# Mutating a minibinder against bacterial ferredoxin

The target is a bacterial ferredoxin.

Target sequence: MARLVVIRRDGAESVIEAGDGRSVMELIRDHGIDEMLAMCGGCCSCATCHVHIVDLAFADRLPPMSGEESDLLDSARSRDATSRLSCQIPFTEALDGLRVTIAEEA

Starting minibinder sequence: SMLEREIKRAERLVKLAKKYRMSFATLMDIFDLILMLHRIAKHGGGSAEQIDFLRDLRHEIVKVAAKEFRKLEKREKKKKNQ

Predicted complex (target, then binder):
């Protein structure tokens, strides 16, 4: 079991405990955090699962960003160096303590 | 140019989507068009103005599509809870 910390747009924190097998997007949606739209259901086609990684020390533990992910993120006005699509991050025990914020829509 | 003509077509579709109710599937088709045009503009020499305008169109269509998406989610939650 590992902990995923989701910081909502109003600054409130939600802690999700999970094992392996789901993406960060799936964990956020399944926890009832409706701020995460994820309208394409994780098919890497819409960028509405956009999150910011709070602690970039985790960057080495995340899968490398594909060109498709990068192009989708570029369509969002809120993209910065911390941006990832949460559907592209499988949650594993190696990510225990990962903190993300849900990106602004735009 | 062909890119500019397609951007104007996407703009017209977004205006229609704001004026008339469309299915979620149709709204996602419009959304997919805008994302494709953004990628073409980014990699194929579109102007910074065209790229920025496509980001605006994406923002507008996402708002409309999200409303329909949330309606579908509410129906699915009610089915699960029955």
């Amino acid at each position: 079991m590992a902990r995923l910390v989701v910081i909502r747009r109003d600054g409130a924190e939600s802690v999700i405990e999970a094992g392996d097998g789901r993406s960060v997007m799936e964990l956020i949606r399944d926890h009832g955090i409706d701020e995460m739209l994820a309208m394409c259901g994780g098919c890497c086609s819409c960028a509405t699962c956009h999150v910011h990684i709070v602690d970039l020390a985790f960057a080495d533990r995340l899968p490398p960003m594909s060109g498709e992910e990068s192009d989708l993120l570029d369509s969002a006005r809120s993209r910065d160096a911390t941006s990832r699509l949460s559907c592209q991050i499988p949650f594993t025990e190696a990510l225990d303590g990962l903190r993300v914020t849900i990106a602004e829509e735009a | 140019s062909m890119l500019e003509r397609e951007i104007k077509r996407a703009e017209r579709l977004v205006k229609l989507a704001k004026k008339y109710r469309m299915s979620f599937a149709t709204l996602m088709d419009i959304f997919d068009l805008i994302l494709m045009l953004h990628r073409i503009a980014k990699h194929g020499g579109g102007s910074a103005e065209q790229i920025d305008f496509l980001r605006d169109l994406r923002h507008e269509i996402v708002k409309v599509a999200a409303k329909e998406f949330r309606k579908l989610e509410k129906r699915e939650k009610k089915k699960k809870n029955q």

Every structure and every change in affinity described here is a computed prediction, and none has been measured.

## Candidate 1

The binder's alanine 65 and arginine 70 both change to methionine, and predicted affinity is lower. Met65 rests against the target's Met39, as alanine did, while position 70 stays marginal. Nearby, binder residues Val62, Ala66 and Lys77 lose their contacts with the target's Met39, Leu37 and Asp34, respectively, perhaps because extra bulk shifts the helix. The starting design remains the incumbent, the best so far.

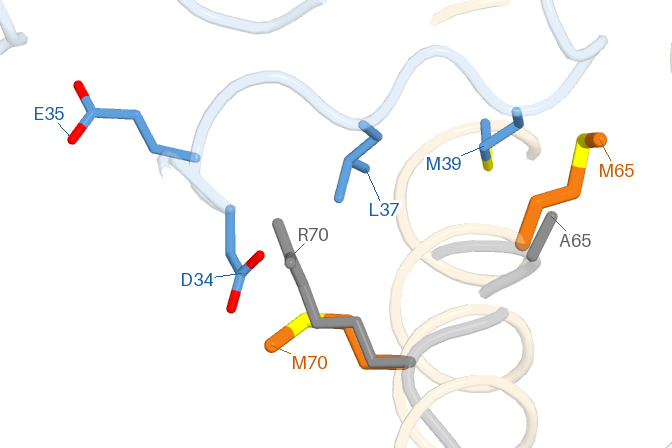
Arginine 70 to methionine and alanine 65 to methionine, with old side chains in gray, new ones in orange, and the target's Asp34, Glu35, Leu37 and Met39 in blue. Only one of the repeated predictions is pictured each time, with dashes for its possible hydrogen bonds; only those that persist from model to model count as bonds in the text.

## Candidate 2

Mutating histidine 43 to asparagine and aspartate 56 to leucine is expected to reduce affinity. His43 hydrogen-bonds to the target's Asp71, whereas Asn43 finds no steady partner. Uncharged leucine cannot keep Asp56's salt bridge to the target's Arg77, and the binder's Asp52 lets go of that arginine too. Either polar site could account for the decline.

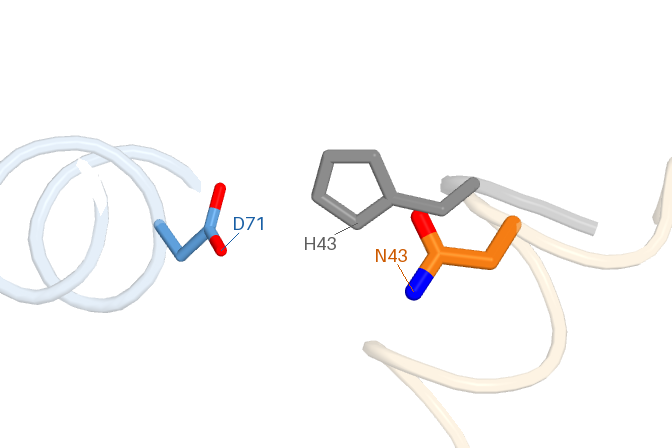
Histidine 43 to asparagine, beside the target's Asp71.

## Candidate 3

With histidine 43 to glutamate, aspartate 52 to tryptophan, phenylalanine 69 to leucine and glutamate 73 to glutamine, predicted affinity is far lower. No reliable bound structure emerges, so explanations must come from the incumbent. Glu43 would put a negative charge beside the target's Asp71, and the mutations at 52 and 73 remove the charges that pair with the target's Arg77 and Arg29.

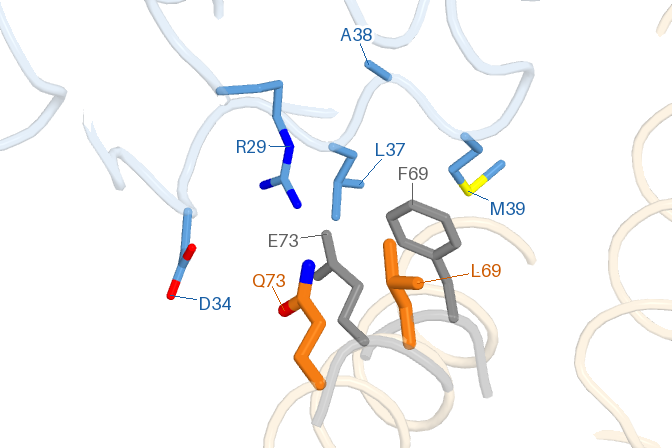
Phenylalanine 69 to leucine and glutamate 73 to glutamine, with the target's Arg29, Asp34, Leu37 and Met39.

## Candidate 4

This candidate combines phenylalanine 31 to threonine, histidine 43 to arginine, alanine 66 to leucine and phenylalanine 69 to alanine, and is expected to reduce affinity greatly. Its placement is uncertain. In the incumbent, Phe31 lies against the target's Cys46, and Phe69 covers the target's Leu37 and Met39. Removing both rings plausibly sacrifices much hydrophobic packing.

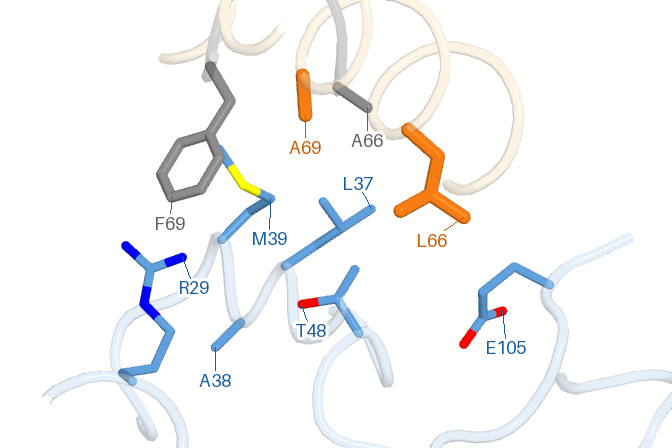
Alanine 66 to leucine and phenylalanine 69 to alanine, near the target's Leu37, Ala38 and Met39.

## Candidate 5

Changing leucine 35 to glutamate and arginine 70 to proline lowers predicted affinity sharply, leaving no dependable complex. Leu35 meets the target's Leu72, a nonpolar setting that suits a carboxylate poorly. Arg70 only grazes the target, but proline lacks the backbone hydrogen-bond donor a helix needs and may distort the binder itself.

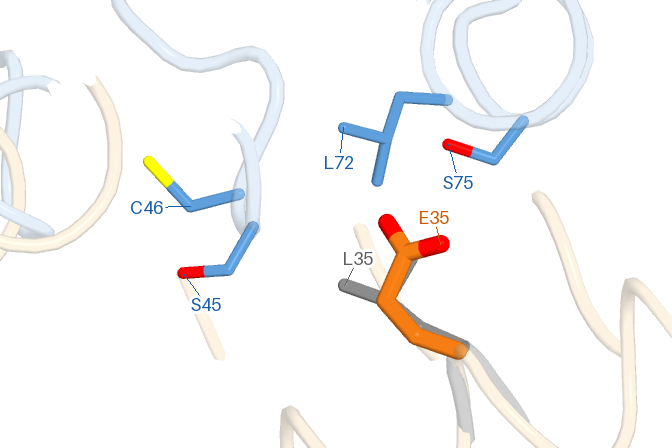
Leucine 35 to glutamate, overlaid on the incumbent's pose, with the target's Ser45, Cys46, Leu72 and Ser75.

## Candidate 6

The mutations are histidine 38 to asparagine, arginine 58 to leucine, histidine 59 to leucine and arginine 70 to histidine, and predicted affinity is far lower. The binder cannot be placed with confidence. Leucine cannot reproduce Arg58's hydrogen bonds to the target's Ser75 and Cys46 backbone, and the smaller Asn38 may lose histidine's fit against the target's Asp74 and Ser75.

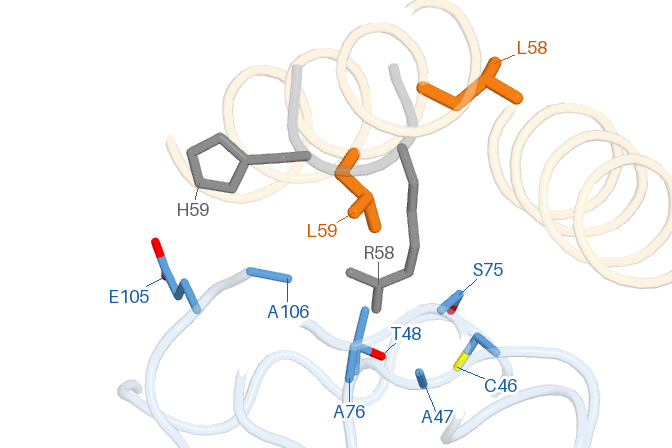
Arginine 58 to leucine and histidine 59 to leucine, with the target's Cys46, Ser75, Glu105 and Ala106.

## Candidate 7

Together, histidine 38 to asparagine, arginine 58 to lysine, histidine 59 to methionine and alanine 66 to methionine are expected to reduce affinity greatly. The bound arrangement is unresolved, even with a positive charge kept at 58. The recurrence of Asn38 makes it a suspect, although Met66 might also crowd the target's Leu37, where alanine fits.

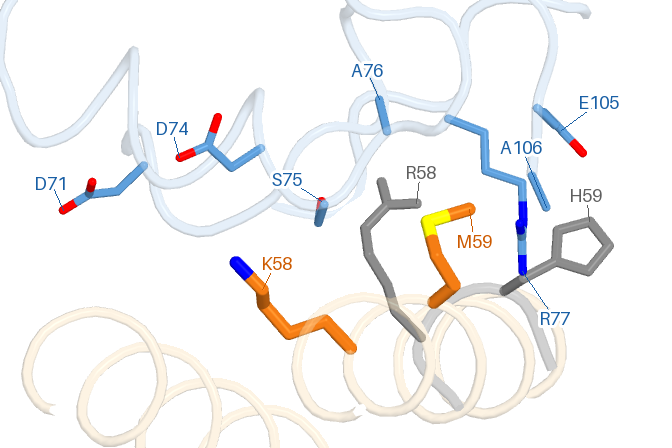
Arginine 58 to lysine and histidine 59 to methionine, with the target's Ser75, Arg77, Glu105 and Ala106.

## Candidate 8

After mutation of arginine 39 and arginine 55 to proline, predicted affinity is far lower, with no trustworthy pose. Arg39 forms a salt bridge with the target's Asp71, and Arg55 hydrogen-bonds to the target's Asp74 backbone. Proline can do neither and probably disrupts both binding helices.

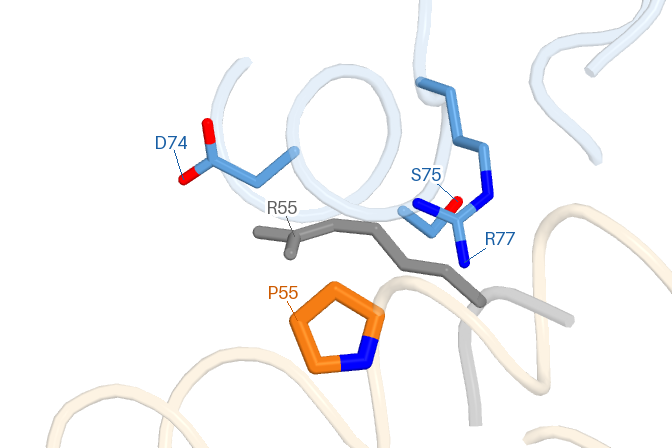
Arginine 55 to proline, overlaid on the incumbent's pose, with the target's Asp74, Ser75 and Arg77.

## Candidate 9

Histidine 43 to glutamine, valine 62 to isoleucine, alanine 66 to threonine and phenylalanine 69 to serine bring a large drop in predicted affinity. The new contacts are uncertain, but the incumbent's Val62, Ala66 and Phe69 form a nonpolar stripe over the target's Leu37 and Met39. Small, polar serine seems an especially poor substitute for the ring.

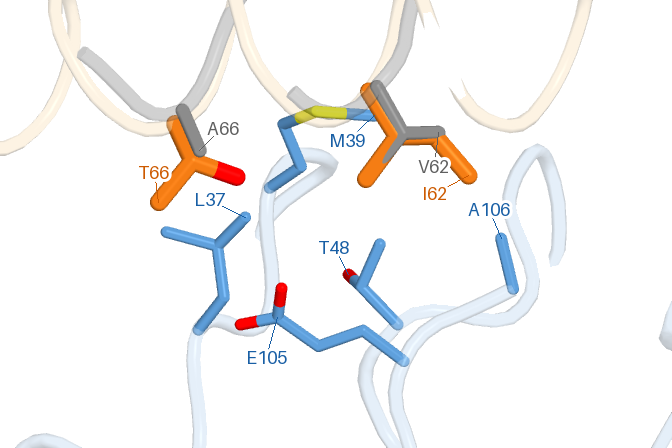
Valine 62 to isoleucine and alanine 66 to threonine, near the target's Leu37, Met39 and Thr48.

## Candidate 10

Combining phenylalanine 31 to methionine, leucine 35 to serine, arginine 55 to glutamate and alanine 65 to leucine is expected to reduce affinity severely. No convincing complex results. Ser35 offers little nonpolar surface to the target's Leu72, and Glu55 cannot donate arginine's hydrogen bond to the target's Asp74 backbone. Both may contribute.

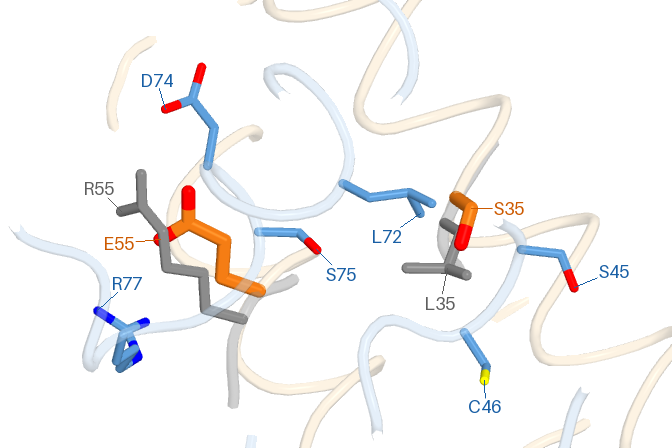
Arginine 55 to glutamate and leucine 35 to serine, with the target's Leu72, Asp74, Ser75 and Arg77.

## Candidate 11

With arginine 58 to glutamate and phenylalanine 69 to glutamine, predicted affinity is far lower and the pose is unreliable. The first reverses a charge beside the target's Ser75, and the second presents a polar amide to the target's Leu37 and Met39. Every replacement of Phe69 so far accompanies a large loss, which suggests that the ring matters.

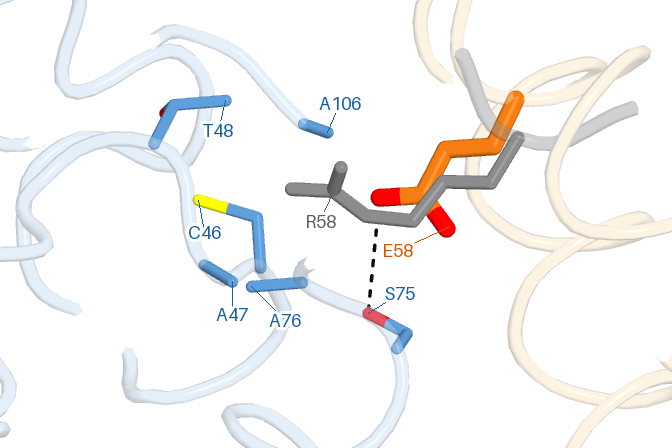
Arginine 58 to glutamate, among the target's Cys46, Thr48, Ser75 and Ala76.

## Candidate 12

Mutating histidine 43 to lysine and histidine 59 to phenylalanine is expected to reduce affinity. Phe59 settles against the target's Glu105 and Ala106, which histidine only brushes. However, Lys43 loses histidine's hold on the target's Asp71, and the binder's Lys42 loses its salt bridge to the same residue. A complementary charge apparently cannot replace histidine's fit.

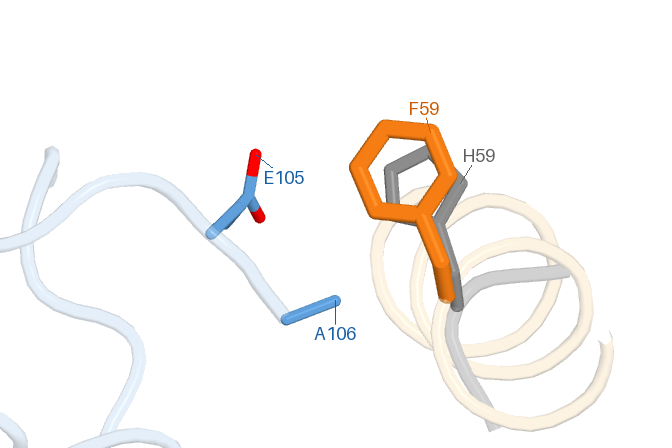
Histidine 59 to phenylalanine, beside the target's Glu105 and Ala106.

## Candidate 13

Here histidine 38 changes to arginine and lysine 42 to asparagine, and predicted affinity falls steeply. The binder has no well-defined placement. In the incumbent, Lys42 bridges the target's Asp71 and Asp74, a charge pairing that neutral asparagine cannot supply. The longer Arg38 may also fit poorly where histidine meets the target's Asp74 and Ser75.

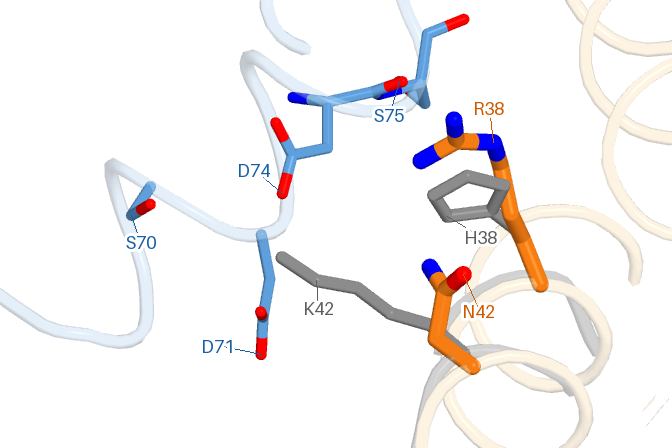
Histidine 38 to arginine and lysine 42 to asparagine, overlaid on the incumbent's pose, with the target's Asp71, Asp74 and Ser75.

## Candidate 14

Mutating aspartate 32 to phenylalanine and asparagine 81 to histidine is expected to enhance affinity. Asp32 hardly reaches the target's Ser45, whereas Phe32 lies against it. The binder's Phe31 gains contact with the target's Thr48, and its Arg58 with the target's Ala76. Less favorably, binder Val62 leaves target Met39, and binder Arg70 approaches the like-charged target Arg9.

Position 81 has no lasting contact before or after, so position 32 is the likelier cause, through added packing or removal of a negative charge. This candidate becomes the incumbent, carrying both mutations forward.

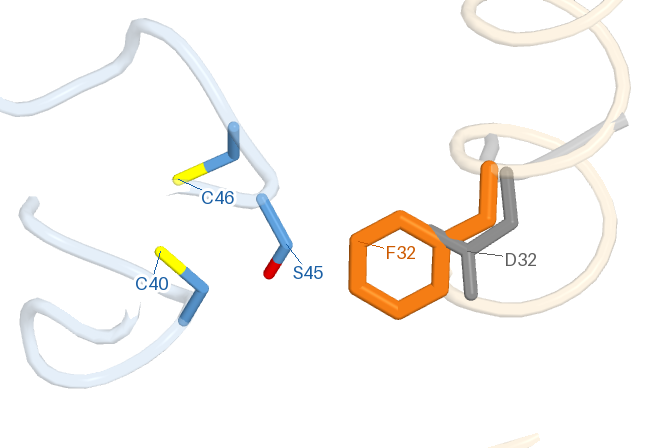
Aspartate 32 to phenylalanine, near the target's Cys40, Ser45 and Cys46.

## Candidate 15

With phenylalanine 24 to tyrosine, phenylalanine 32 to isoleucine, lysine 42 to glycine and arginine 55 to lysine, predicted affinity is lower than the new incumbent's. Tyr24 trades packing against the target's Met39 for a hydrogen bond to its backbone, and Ile32 only skims the target's Ser45. Gly42 forfeits the salt bridges to the target's Asp71 and Asp74. Lys55 leans on the target's Arg77 but loses the hydrogen bond to the Asp74 backbone. These polar losses are a plausible cause, and the incumbent stays.

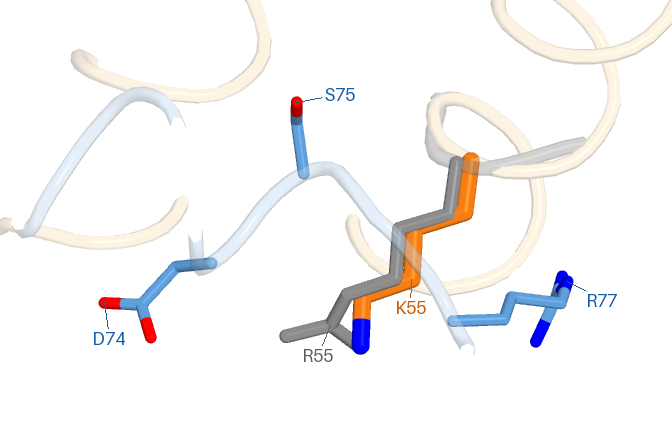
Arginine 55 to lysine, with the target's Asp74, Ser75 and Arg77.

## Candidate 16

The mutations are phenylalanine 24 to tyrosine, arginine 58 to asparagine, histidine 59 to alanine and glutamate 73 to valine, and predicted affinity is higher. Tyr24 again hydrogen-bonds to the target's Met39 backbone. Asn58 gives up arginine's packing against the target's Ser75 and Ala76 but hydrogen-bonds to the Ser75 backbone. Ala59 keeps contact with the target's Ala106 while leaving its Arg77, and Val73 surrenders the salt bridge to the target's Arg29.

The backbone hydrogen bonds may outweigh these losses, though no mutation is tested alone. All four pass into the new incumbent.

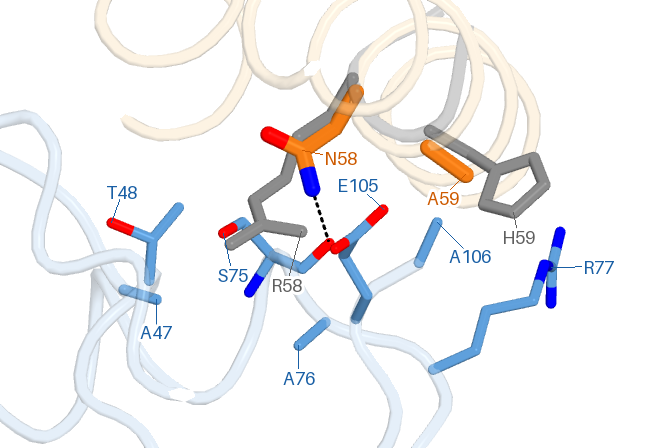
Arginine 58 to asparagine and histidine 59 to alanine, with the target's Ser75, Ala76, Arg77 and Ala106.

## Candidate 17

Tyrosine 24 to phenylalanine, phenylalanine 32 to alanine, asparagine 58 to arginine and glutamate 76 to serine leave predicted affinity about unchanged. Phe24 and Arg58 resume their earlier contacts, Ala32 loses touch with the target's Ser45, and binder position 76 remains without a steady partner. Meanwhile, binder Val62 gains contact with target Glu105, and binder Lys42 no longer sits near the like-charged target Arg79. Gains and losses may cancel, or the ring at 32 may matter less than the absence of aspartate. The incumbent is retained.

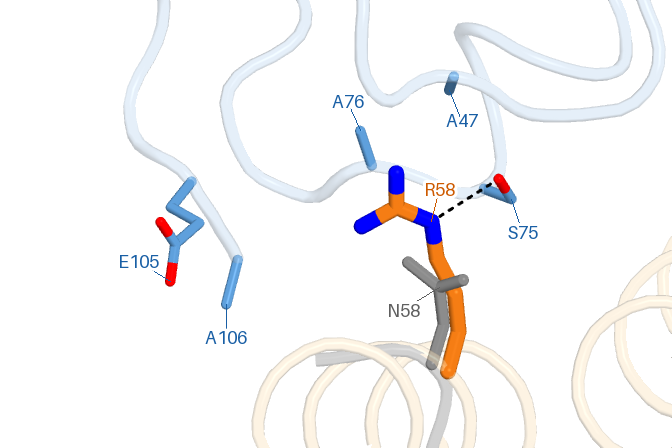
Asparagine 58 to arginine, near the target's Ala47, Ser75 and Ala76.

## The best design and what the target favors

Candidate 16 is the best overall, with far higher predicted affinity than the start and a confidently modelled interface. It carries Tyr24, Phe32, Asn58, Ala59, Val73 and His81.

Final sequence: SMLEREIKRAERLVKLAKKYRMSYATLMDIFFLILMLHRIAKHGGGSAEQIDFLRDLNAEIVKVAAKEFRKLVKREKKKKHQ

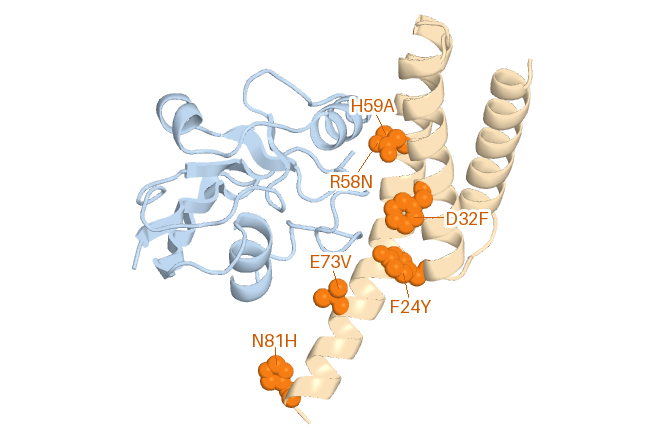
The final complex, with the target in pale blue, the binder in pale orange, and side chains that differ from the start as orange spheres.

Because mutations always come in groups, preferences at single positions are inferences. The predictions favor a hydrophobic face on the binder: Phe31 and Leu35 around the target's Cys46 and Leu72, and Met28 and Phe69 over its Leu37–Met39 loop, with small alanines at binder positions 65 and 66.

They also favor a matched polar patch. The binder's Arg39, Lys42 and His43 supply positive charge or hydrogen bonding around the target's Asp71 and Asp74, while binder His38 and Arg55 fit against target Asp74 and Ser75. Acidic side chains at binder positions 52 and 56 hold the target's Arg77.

The predicted gains come with an uncharged residue at binder position 32, a small one at 59, and side chains at 24 and 58 that hydrogen-bond to the target's backbone, although a design with Phe24 and Arg58 does about as well. The salt bridge from position 73 appears dispensable. The predictions disfavor prolines in the binding helices, small or polar substitutes in the hydrophobic face, extra bulk at 65 and 66, and replacement of the binder's His38, Lys42, His43 or Arg55.